# Side-chain swaps in an antibody Fv against a DUF190 protein

The target was a DUF190 domain-containing protein from Fusobacteriota.

Target sequence: MELKGDYKELRVLFDGSLEEIILDTLKDSDVIKYAIIPKLKVSWQKGIKHLNTHVWPGEDEVLLVIVEKKRCYELVENFSKLKESLDYNITFDISVRALEYINI

Starting Fv, numbered sequentially along each chain: VH: QVQLVQSGAEVKKPGASVKVSCKASGYTFTSYDINWVRQATGQGLEWMGWMNPNSGFTGYAQKFQGRVTMTRNTSISTAYMELSSLRSEDTAVYYCARFNGRRIRGLFYFDVVWGQGTTVTVSS VL: QSVLTQPPSVSAAPGQKVTISCSGSSSKFRYIAFYWYQQLPGTAPKLLIYSNNQRSSGIPDRFSGSKSGTSATLGITGLQTGDEADYYCGTIDFSGTYREVFGGGTKLTVL

Computed backbone of the complex, before any changes:
């Protein structure tokens, strides 16, 4: 059975310097419910750079969005294109989770 | 060899629609996005939108939202761009292009293959 | 609306060097890679440079690219008459969704 609430959780782990671009993408995608987990302290493999990092190995953020399946994969397409367009090897990891139950 | 072959030139009157085709060969059609870009005579390049041949998802430039439809037929490896409510300022050469961004062992590679262009003339 | 500004024309003699600038209007371009196209008269554009400074396959090393902040530069050394073309910079602007942005183009004349 396709679920009641054919909904997905979109998760994007990203370099905090990209927050403005991330939020602009959501604003024009008609997404009204999202959460950002700010200021993750991280340690990644060699070669990954963080913009404007001074003291830490880097500060990343996580975007959480719960949206209908079709809208989710539209966002995944847009975020994948953003990832491919970035100047440096910057943290930008996209994942999608199926949801067994939602009350939103 | 990778090729994008477009349909022939079109002459249209204002208010009509045009549908340009772009037939792909030499690669797996569903694996790469098709973009549409136009160029009026003596003008620069203007991006119109993208279409993913596998999913059918699209993203249109705001200027064309509501007038453009980008589609495909995967069984014949062909992409389409339809522009409606034509005006004289829509007179341009219309290109399809395959954008191919990929990461291999952490390194990013990018390539573009262009169609030959389709001239669309809108005149009264 | 985000804009990429290029000089309308540049010229130089065979064998010389020329640079073509591309200035971006949006601070977001600081995070986004630039690319360059060559368009010979009557032909489709051809990718020269991607990721700011990476040459596309088959592009000779006399073509180079660089980026500083929100601006990009295409460099061409050892100019040849066959280099006469229009040159476009491009980048990505996320004003709602993914969208490509092109500069207005620069006509290169080789005298």
């Amino acid at each position: 059975m396709e679920l009641k609430g054919d909904y997905k959780e979109l998760r994007v782990l990203f370099d905090g310097s990209l927050e403005e671009i991330i939020l602009d993408t959501l604003k024009d995608s008609d997404v009204i419910k999202y959460a950002i987990i700010p200021k993750l302290k991280v340690s990644w493999q060699k070669g990954i750079k963080h913009l404007n990092t001074h003291v830490w190995p880097g500060e990343d953020e996580v975007l959480l969005v719960i949206v209908e399946k079709k809208r989710c994969y539209e966002l995944v397409e847009n975020f994948s294109k953003l990832k491919e367009s970035l100047d440096y090897n910057i943290t930008f990891d996209i994942s999608v989770r199926a949801l067994e139950y939602i009350n939103i | 060899q990778v090729q994008l072959v477009q349909s022939g030139a079109e002459v249209k009157k204002p208010g009509a629609s045009v549908k340009v085709s772009c037939k792909a060969s030499g690669y797996t059609f569903t694996s790469y996005d098709i973009n549409w870009v136009r160029q009026a005579t003596g003008q620069g390049l203007e991006w119109m939108g993208w279409m993913n041949p596998n999913s059918g998802f699209t993203g249109y430039a705001q200027k064309f939202q509501g007038r453009v439809t980008m589609t495909r037929n995967t069984s014949i490896s062909t992409a389409y761009m339809e522009l409606s409510s034509l005006r004289s300022e829509d007179t341009a050469v219309y290109y399809c292009a395959r954008f191919n961004g990929r990461r291999i062992r952490g390194l990013f590679y990018f390539d573009v293959v262009w169609g030959q262009g389709t001239t669309v003339t809108v005149s009264s | 609306q985000s804009v990429l500004t290029q000089p309308p024309s540049v010229s130089a003699a065979p064998g010389q060097k020329v640079t073509i600038s591309c200035s971006g209007s949006s601070s977001k371009f600081r995070y986004i890679a630039f690319y360059w196209y060559q368009q010979l008269p009557g032909t489709a554009p051809k990718l020269l440079i991607y990721s700011n400074n990476q040459r596309s396959s088959g592009i000779p090393d006399r073509f180079s690219g660089s980026k500083s902040g929100t601006s990009a530069t295409l460099g061409i050394t050892g100019l040849q008459t066959g280099d006469e073309a229009d040159y476009y910079c491009g980048t990505i602007d996320f004003s709602g969704t993914y969208r490509e942005v092109f500069g207005g183009g620069t006509k290169l004349t080789v005298l």

All structures and changes in binding described here were predicted, not measured.

## 1. Light Lys28Tyr

Light Lys28Tyr was computed to be unfavorable for binding relative to the starting design. In CDR-L1, the lysine had lain against target Glu20 and Ile21 and formed a salt bridge with Asp24 on the same helix. The variant could not be placed reliably, but losing a positive charge beside this acidic patch was a plausible cause.

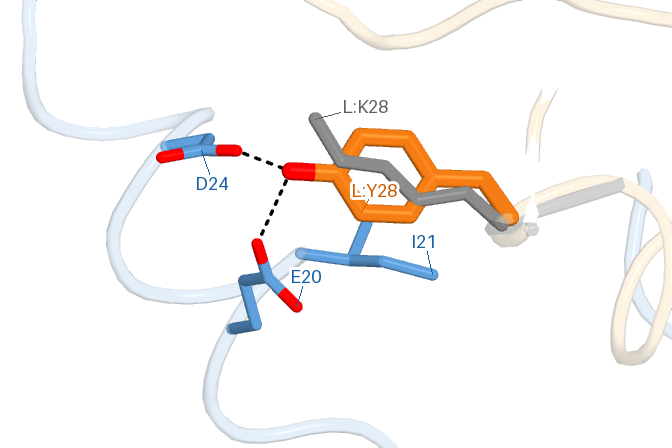
Light Lys28Tyr near target Glu20, Ile21 and Asp24, with the old side chain gray, the new one orange and target residues blue. Throughout, dashed lines are the polar contacts of just the one model drawn; the text follows the consensus of the predictions, so the two can differ.

## 2. Heavy Trp50Arg

Against the working design, still the starting Fv, heavy Trp50Arg lost on predicted binding. The CDR-H2 tryptophan had rested on target Glu77 and Lys81, while the arginine variant gave no dependable pose. A broad ring may have covered those long side chains better than a flexible cation that Lys81 could repel.

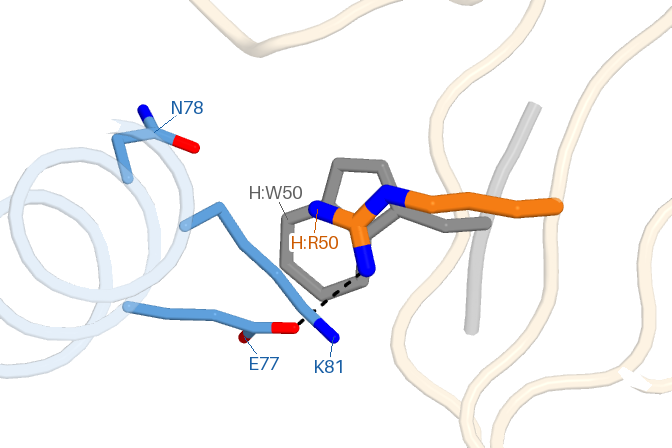
Heavy Trp50Arg near target Glu77, Asn78 and Lys81.

## 3. Light Tyr98Asn

With light Tyr98Asn in place, the Fv was predicted to bind worse than the working design. The CDR-L3 tyrosine had leaned on target Lys81. Asparagine's contacts remained uncertain, though its short amide presumably offered less surface to the lysine's hydrocarbon stem.

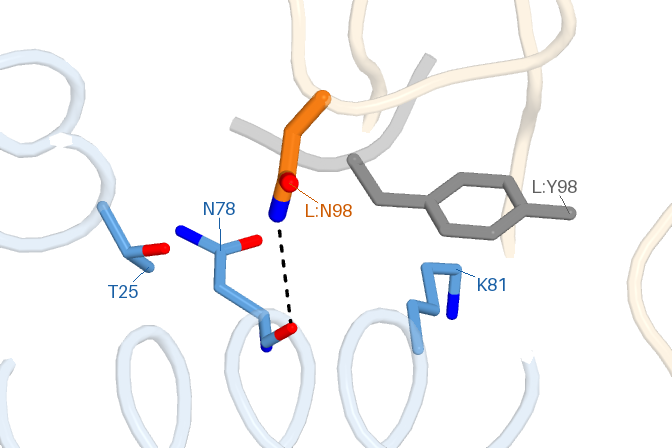
Light Tyr98Asn near target Thr25, Asn78 and Lys81.

## 4. Light Phe94Asn

Light Phe94Asn produced looser predicted binding than the working design. This CDR-L3 ring had bridged neighboring target helices, touching Ile21, Lys81 and Leu82. No trustworthy pose emerged with asparagine, which was probably too small and polar for that largely nonpolar patch.

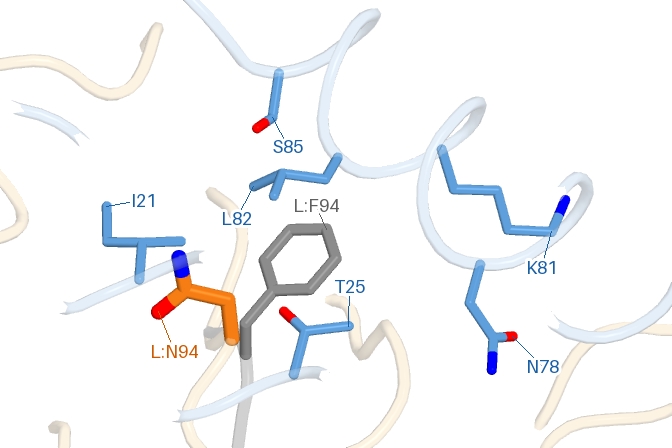
Light Phe94Asn near target Ile21, Lys81, Leu82 and Ser85.

## 5. Light Tyr31His and light Gly96Glu

With light Tyr31His and Gly96Glu together, predicted binding worsened. Tyr31 in CDR-L1 had touched target Leu18, Ile21 and Leu51 and shared a backbone hydrogen bond with Asp87. In CDR-L3, the Gly96 backbone had hydrogen-bonded to target Asp28.

Glutamate may have been repelled by that aspartate, but the new pose was uncertain and the swaps were not separated. The starting Fv remained the working design.

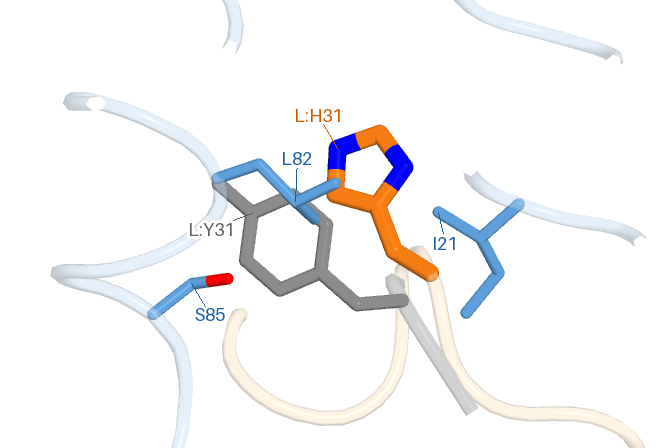
Light Tyr31His near target Ile21, Leu82 and Ser85, with the old binder superimposed on the new pose.

## 6. Heavy Phe108Ser and light Tyr31Phe

Heavy Phe108Ser with light Tyr31Phe was computed to favor binding, and both entered the working design. In CDR-H3, Phe108 had rested on target Glu84, whereas serine made no persistent contact at this step. Light Phe31 kept the backbone bond to target Asp87 and the contact with Leu18, exchanging Ile21 and Leu51 for Ser17. Less bulk in CDR-H3 may have eased the fit, although neither swap could be credited alone.

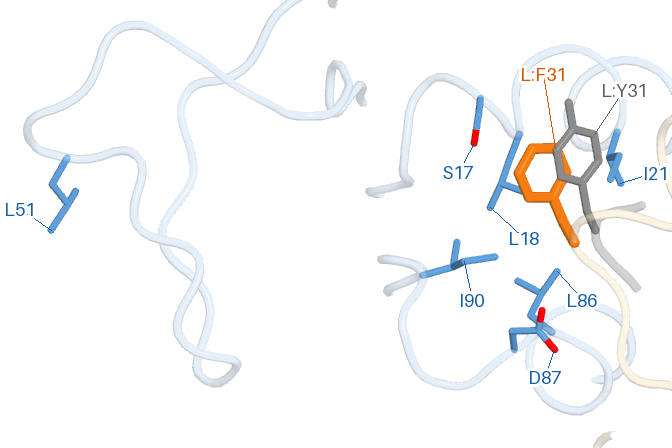
Light Tyr31Phe near target Ser17, Leu18, Ile21, Leu51 and Asp87.

## 7. Heavy Gly101Arg

Against the working design, heavy Gly101Arg won on modelled binding, and it was kept. The CDR-H3 glycine had only grazed target Glu84, while arginine settled against it. Nearby, heavy Arg103 gained contact with target Lys83 and Glu84 and a hydrogen bond to the Tyr88 backbone. A long cation plausibly suited the acidic helix end and helped seat the loop.

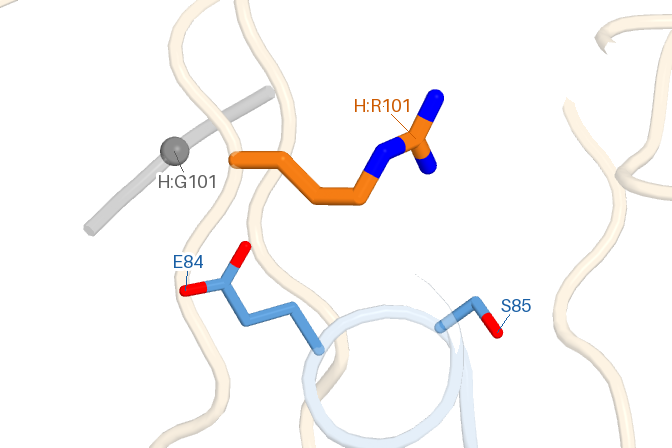
Heavy Gly101Arg near target Glu84 and Ser85.

## 8. Heavy Arg105Gly

With heavy Arg105Gly in place, the Fv was predicted to bind better than the working design, and the swap was carried forward. Arginine had only brushed target Asn89, and glycine was similarly marginal beside Tyr88 and Asn89. These contacts did not explain the gain, though glycine may have let CDR-H3 turn more easily.

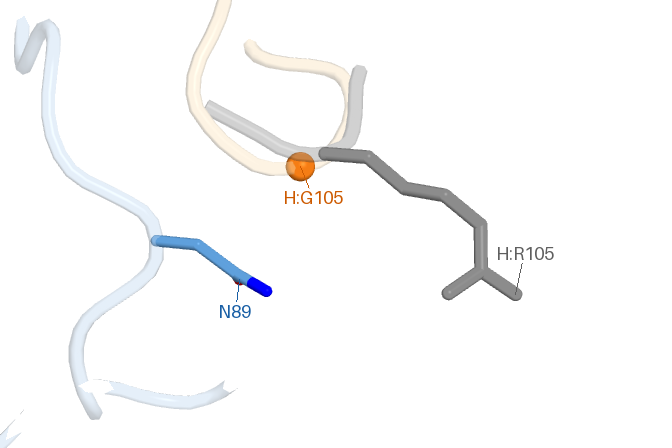
Heavy Arg105Gly near target Asn89.

## 9. Light Tyr98Phe

Light Tyr98Phe gave looser predicted binding than the working design. Both residues lay against target Lys81 and hydrogen-bonded through their backbones to target Asn78. The hydroxyl therefore seemed to matter, for a reason the contacts did not reveal.

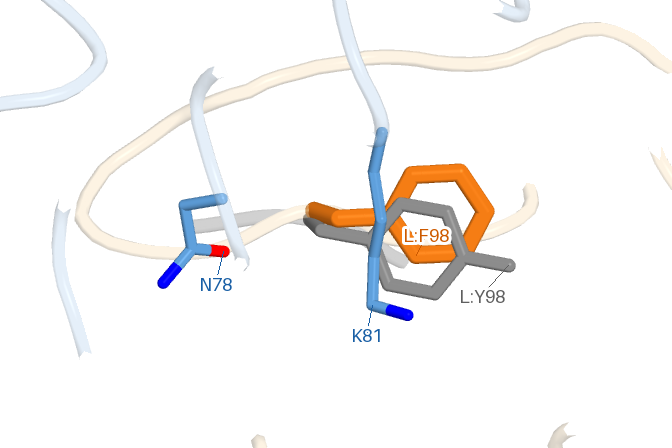
Light Tyr98Phe near target Asn78 and Lys81.

## 10. Heavy Ser108Tyr

With heavy Ser108Tyr, predicted binding worsened sharply. In the working design, serine by now hydrogen-bonded to the backbone of target Glu84 and sat against Ser85. Tyrosine merely skimmed target Glu84 and Leu86. Elsewhere, heavy Arg103 gained contact with target Tyr88, and heavy Phe57 lost target Lys70. The ring was probably too large for a spot where a small hydroxyl could reach the backbone.

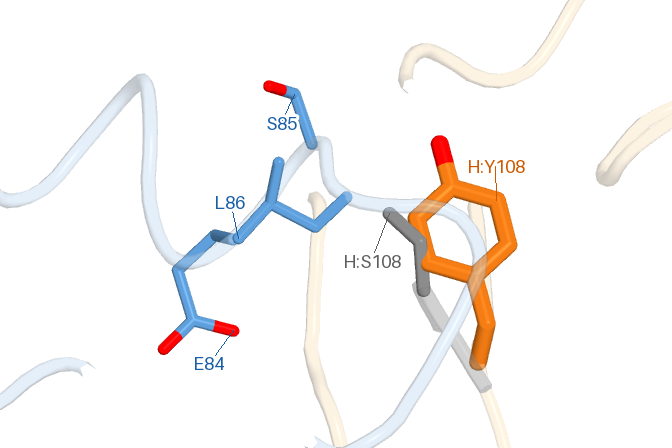
Heavy Ser108Tyr near target Glu84, Ser85 and Leu86.

## 11. Light Ala33Tyr

Light Ala33Tyr was computed to weaken binding relative to the working design. This CDR-L1 position kept its backbone bond to target Ser85, and the ring added packing against Ser85, Leu86 and Asp87. However, heavy Ser108 and light Ile92 both stopped packing against target Ser85, suggesting that tyrosine crowded its neighbors.

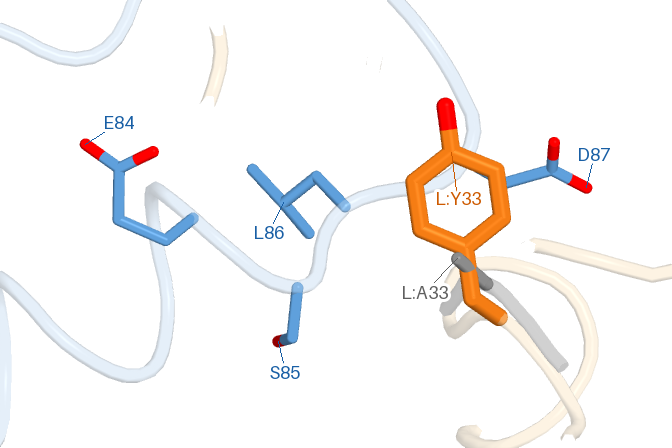
Light Ala33Tyr near target Glu84, Ser85, Leu86 and Asp87.

## 12. Light Ile92Ala

Light Ile92Ala beat the working design on predicted binding and was retained. The CDR-L3 isoleucine had pressed on target Ser85, which alanine scarcely reached. Light Ile32 picked up contact with that serine and light Lys28 packed against target Asp24, while light Thr97 lost its hydrogen bond to target Asn78. Trimming the branched side chain may have let CDR-L1 settle closer.

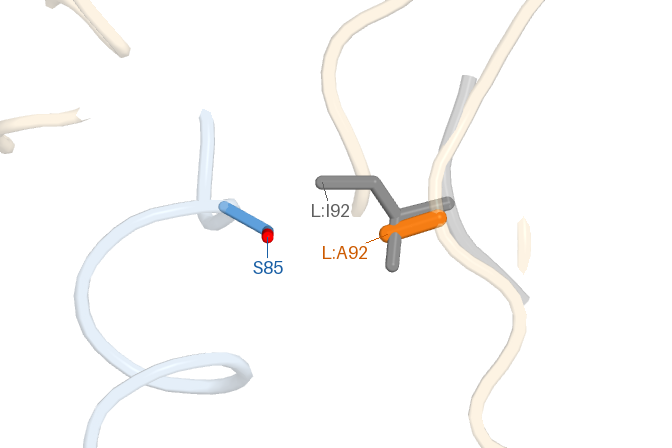
Light Ile92Ala near target Ser85.

## 13. Light Ala33Asn

With light Ala33Asn in place, the Fv was expected to bind about as well as the working design, so alanine stayed. Asparagine kept the backbone bond to target Ser85, hydrogen-bonded to the Leu86 backbone and touched Asp87.

Hydrogen bonds also appeared from light Gly96 and Thr97 to target Thr25 and Asp28, respectively. However, heavy Ser108 lost its bond to target Glu84, and heavy Arg103 stopped packing there while trading its bond to target Ile90 for one to Leu86. Gains and losses apparently cancelled.

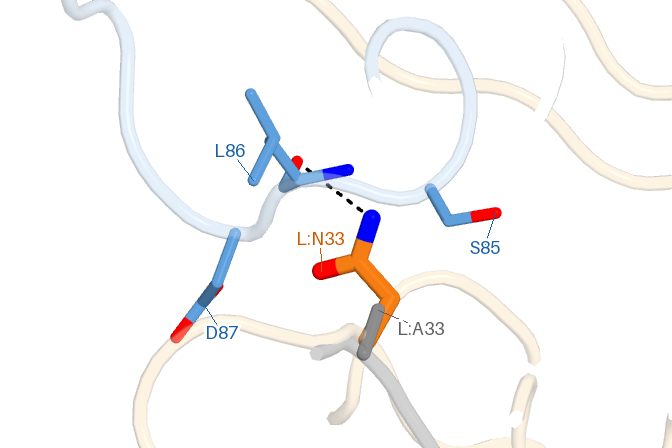
Light Ala33Asn near target Ser85, Leu86 and Asp87.

## 14. Light Phe94Leu and light Ser95Asp

Light Phe94Leu with Ser95Asp produced far looser predicted binding than the working design. Leucine still reached target Ile21 and Leu82 but gave up Lys81 and Ser85. Aspartate lost the serine's backbone bond to target Lys27 and hovered near Asp24 and Asp28. Among other shifts, light Lys28 no longer packed against target Asp24. Reduced coverage and charge repulsion could both have contributed, in unknown shares.

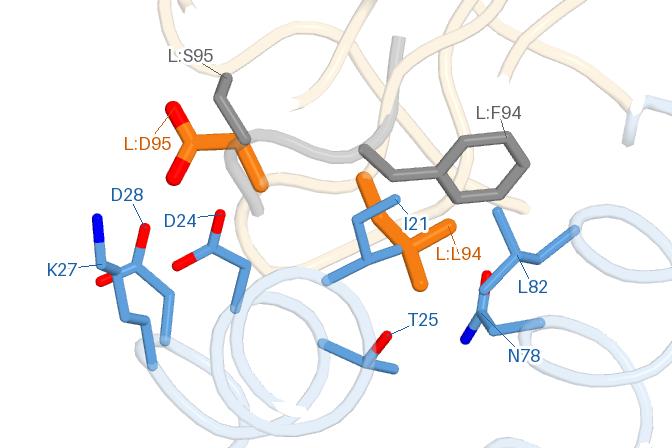
Light Phe94Leu and Ser95Asp near target Ile21, Asp24, Lys27, Asp28 and Leu82.

## 15. Light Phe31His

With light Phe31His, predicted binding roughly held, and the working design kept phenylalanine. Histidine preserved the contacts with target Ser17, Leu18 and Asp87, touched Tyr88, and hydrogen-bonded to Tyr88 and the Ser17 backbone. CDR-L3 also gained hydrogen bonds, but light Lys28 and Ile32 lost packing against target Asp24 and Ile21, perhaps offsetting the benefit. This tolerance cast suspicion on light Gly96Glu in step 5, although the background differed.

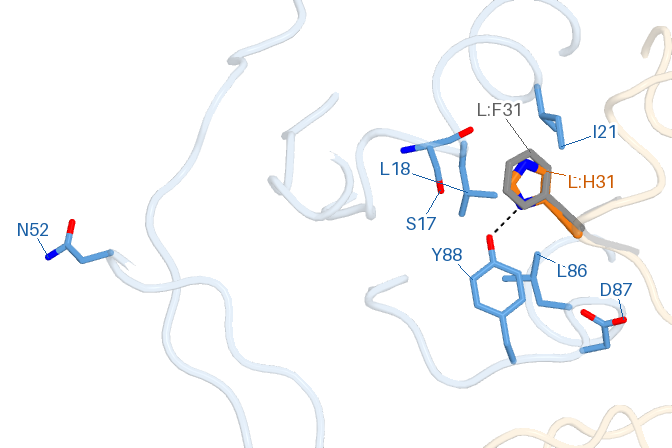
Light Phe31His near target Ser17, Leu18, Asp87 and Tyr88.

## 16. Heavy Arg101Phe and heavy Ser108Leu

Heavy Arg101Phe with Ser108Leu was computed to impair binding relative to the working design. Both new residues touched target Glu84, but both lost Ser85, and the serine's hydrogen bond to the Glu84 backbone vanished. Heavy Arg103 lost packing against target Glu84 and Leu86, and its bond to the Tyr88 backbone gave way to one with Leu86. Hydrophobic groups seemed ill suited to this polar helix end, though neither swap was tested alone.

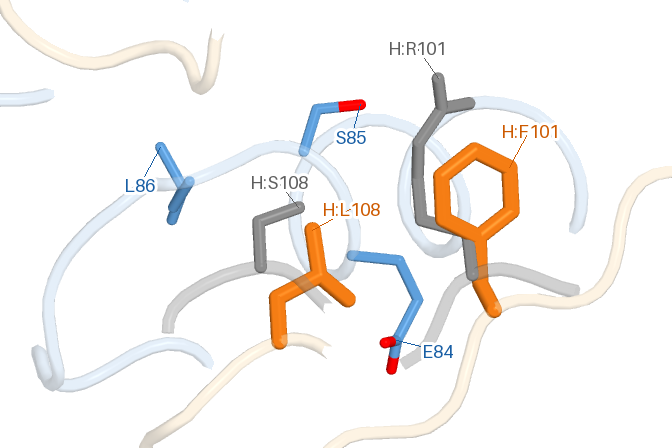
Heavy Arg101Phe and Ser108Leu near target Glu84, Ser85 and Leu86.

## The best design and what the predictions favored

The working design from step 12 ranked highest, with predicted binding far better than at the start. It carried heavy Gly101Arg, Arg105Gly and Phe108Ser with light Tyr31Phe and Ile92Ala, and its interface was modelled with confidence.

Final sequence: VH: QVQLVQSGAEVKKPGASVKVSCKASGYTFTSYDINWVRQATGQGLEWMGWMNPNSGFTGYAQKFQGRVTMTRNTSISTAYMELSSLRSEDTAVYYCARFNRRRIGGLSYFDVVWGQGTTVTVSS VL: QSVLTQPPSVSAAPGQKVTISCSGSSSKFRFIAFYWYQQLPGTAPKLLIYSNNQRSSGIPDRFSGSKSGTSATLGITGLQTGDEADYYCGTADFSGTYREVFGGGTKLTVL

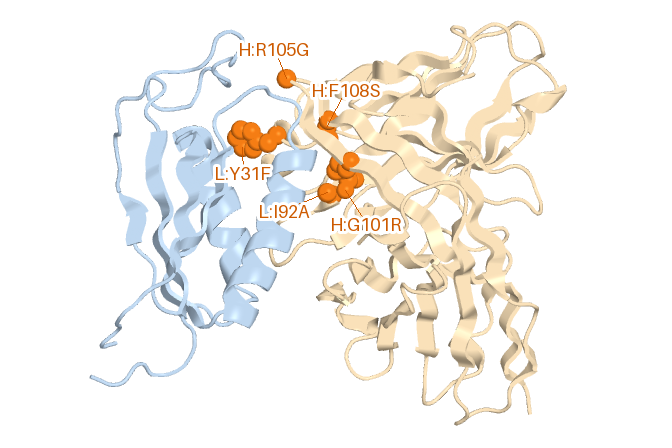
The whole final complex, with the target pale blue, the binder pale orange and side chains that differ from the start as orange spheres.

Along the target helices, the predictions favored aromatic cover: heavy Trp50 over target Glu77 and Lys81, light Tyr98 with its hydroxyl intact beside target Lys81, and light Phe94 across target Ile21 and Leu82. At light 31, phenylalanine and histidine served about equally.

They also favored positive residues facing acidic ones, with light Lys28 at target Glu20 and Asp24 and heavy Arg101 at target Glu84. Salt bridges from heavy Asp33 to target Lys81 and from light Lys67 to target Asp87 supported the modelled interface, as did heavy Arg103 along the target loop, but these positions were never varied.

Around target Ser85, small residues were preferred: serine at heavy 108, alanine at light 92, and alanine or asparagine at light 33. Glycine was also favored over arginine at heavy 105. The predictions argued against crowding target Ser85, stripping rings from the helix contacts and, more tentatively, placing acidic side chains near target Asp24 and Asp28.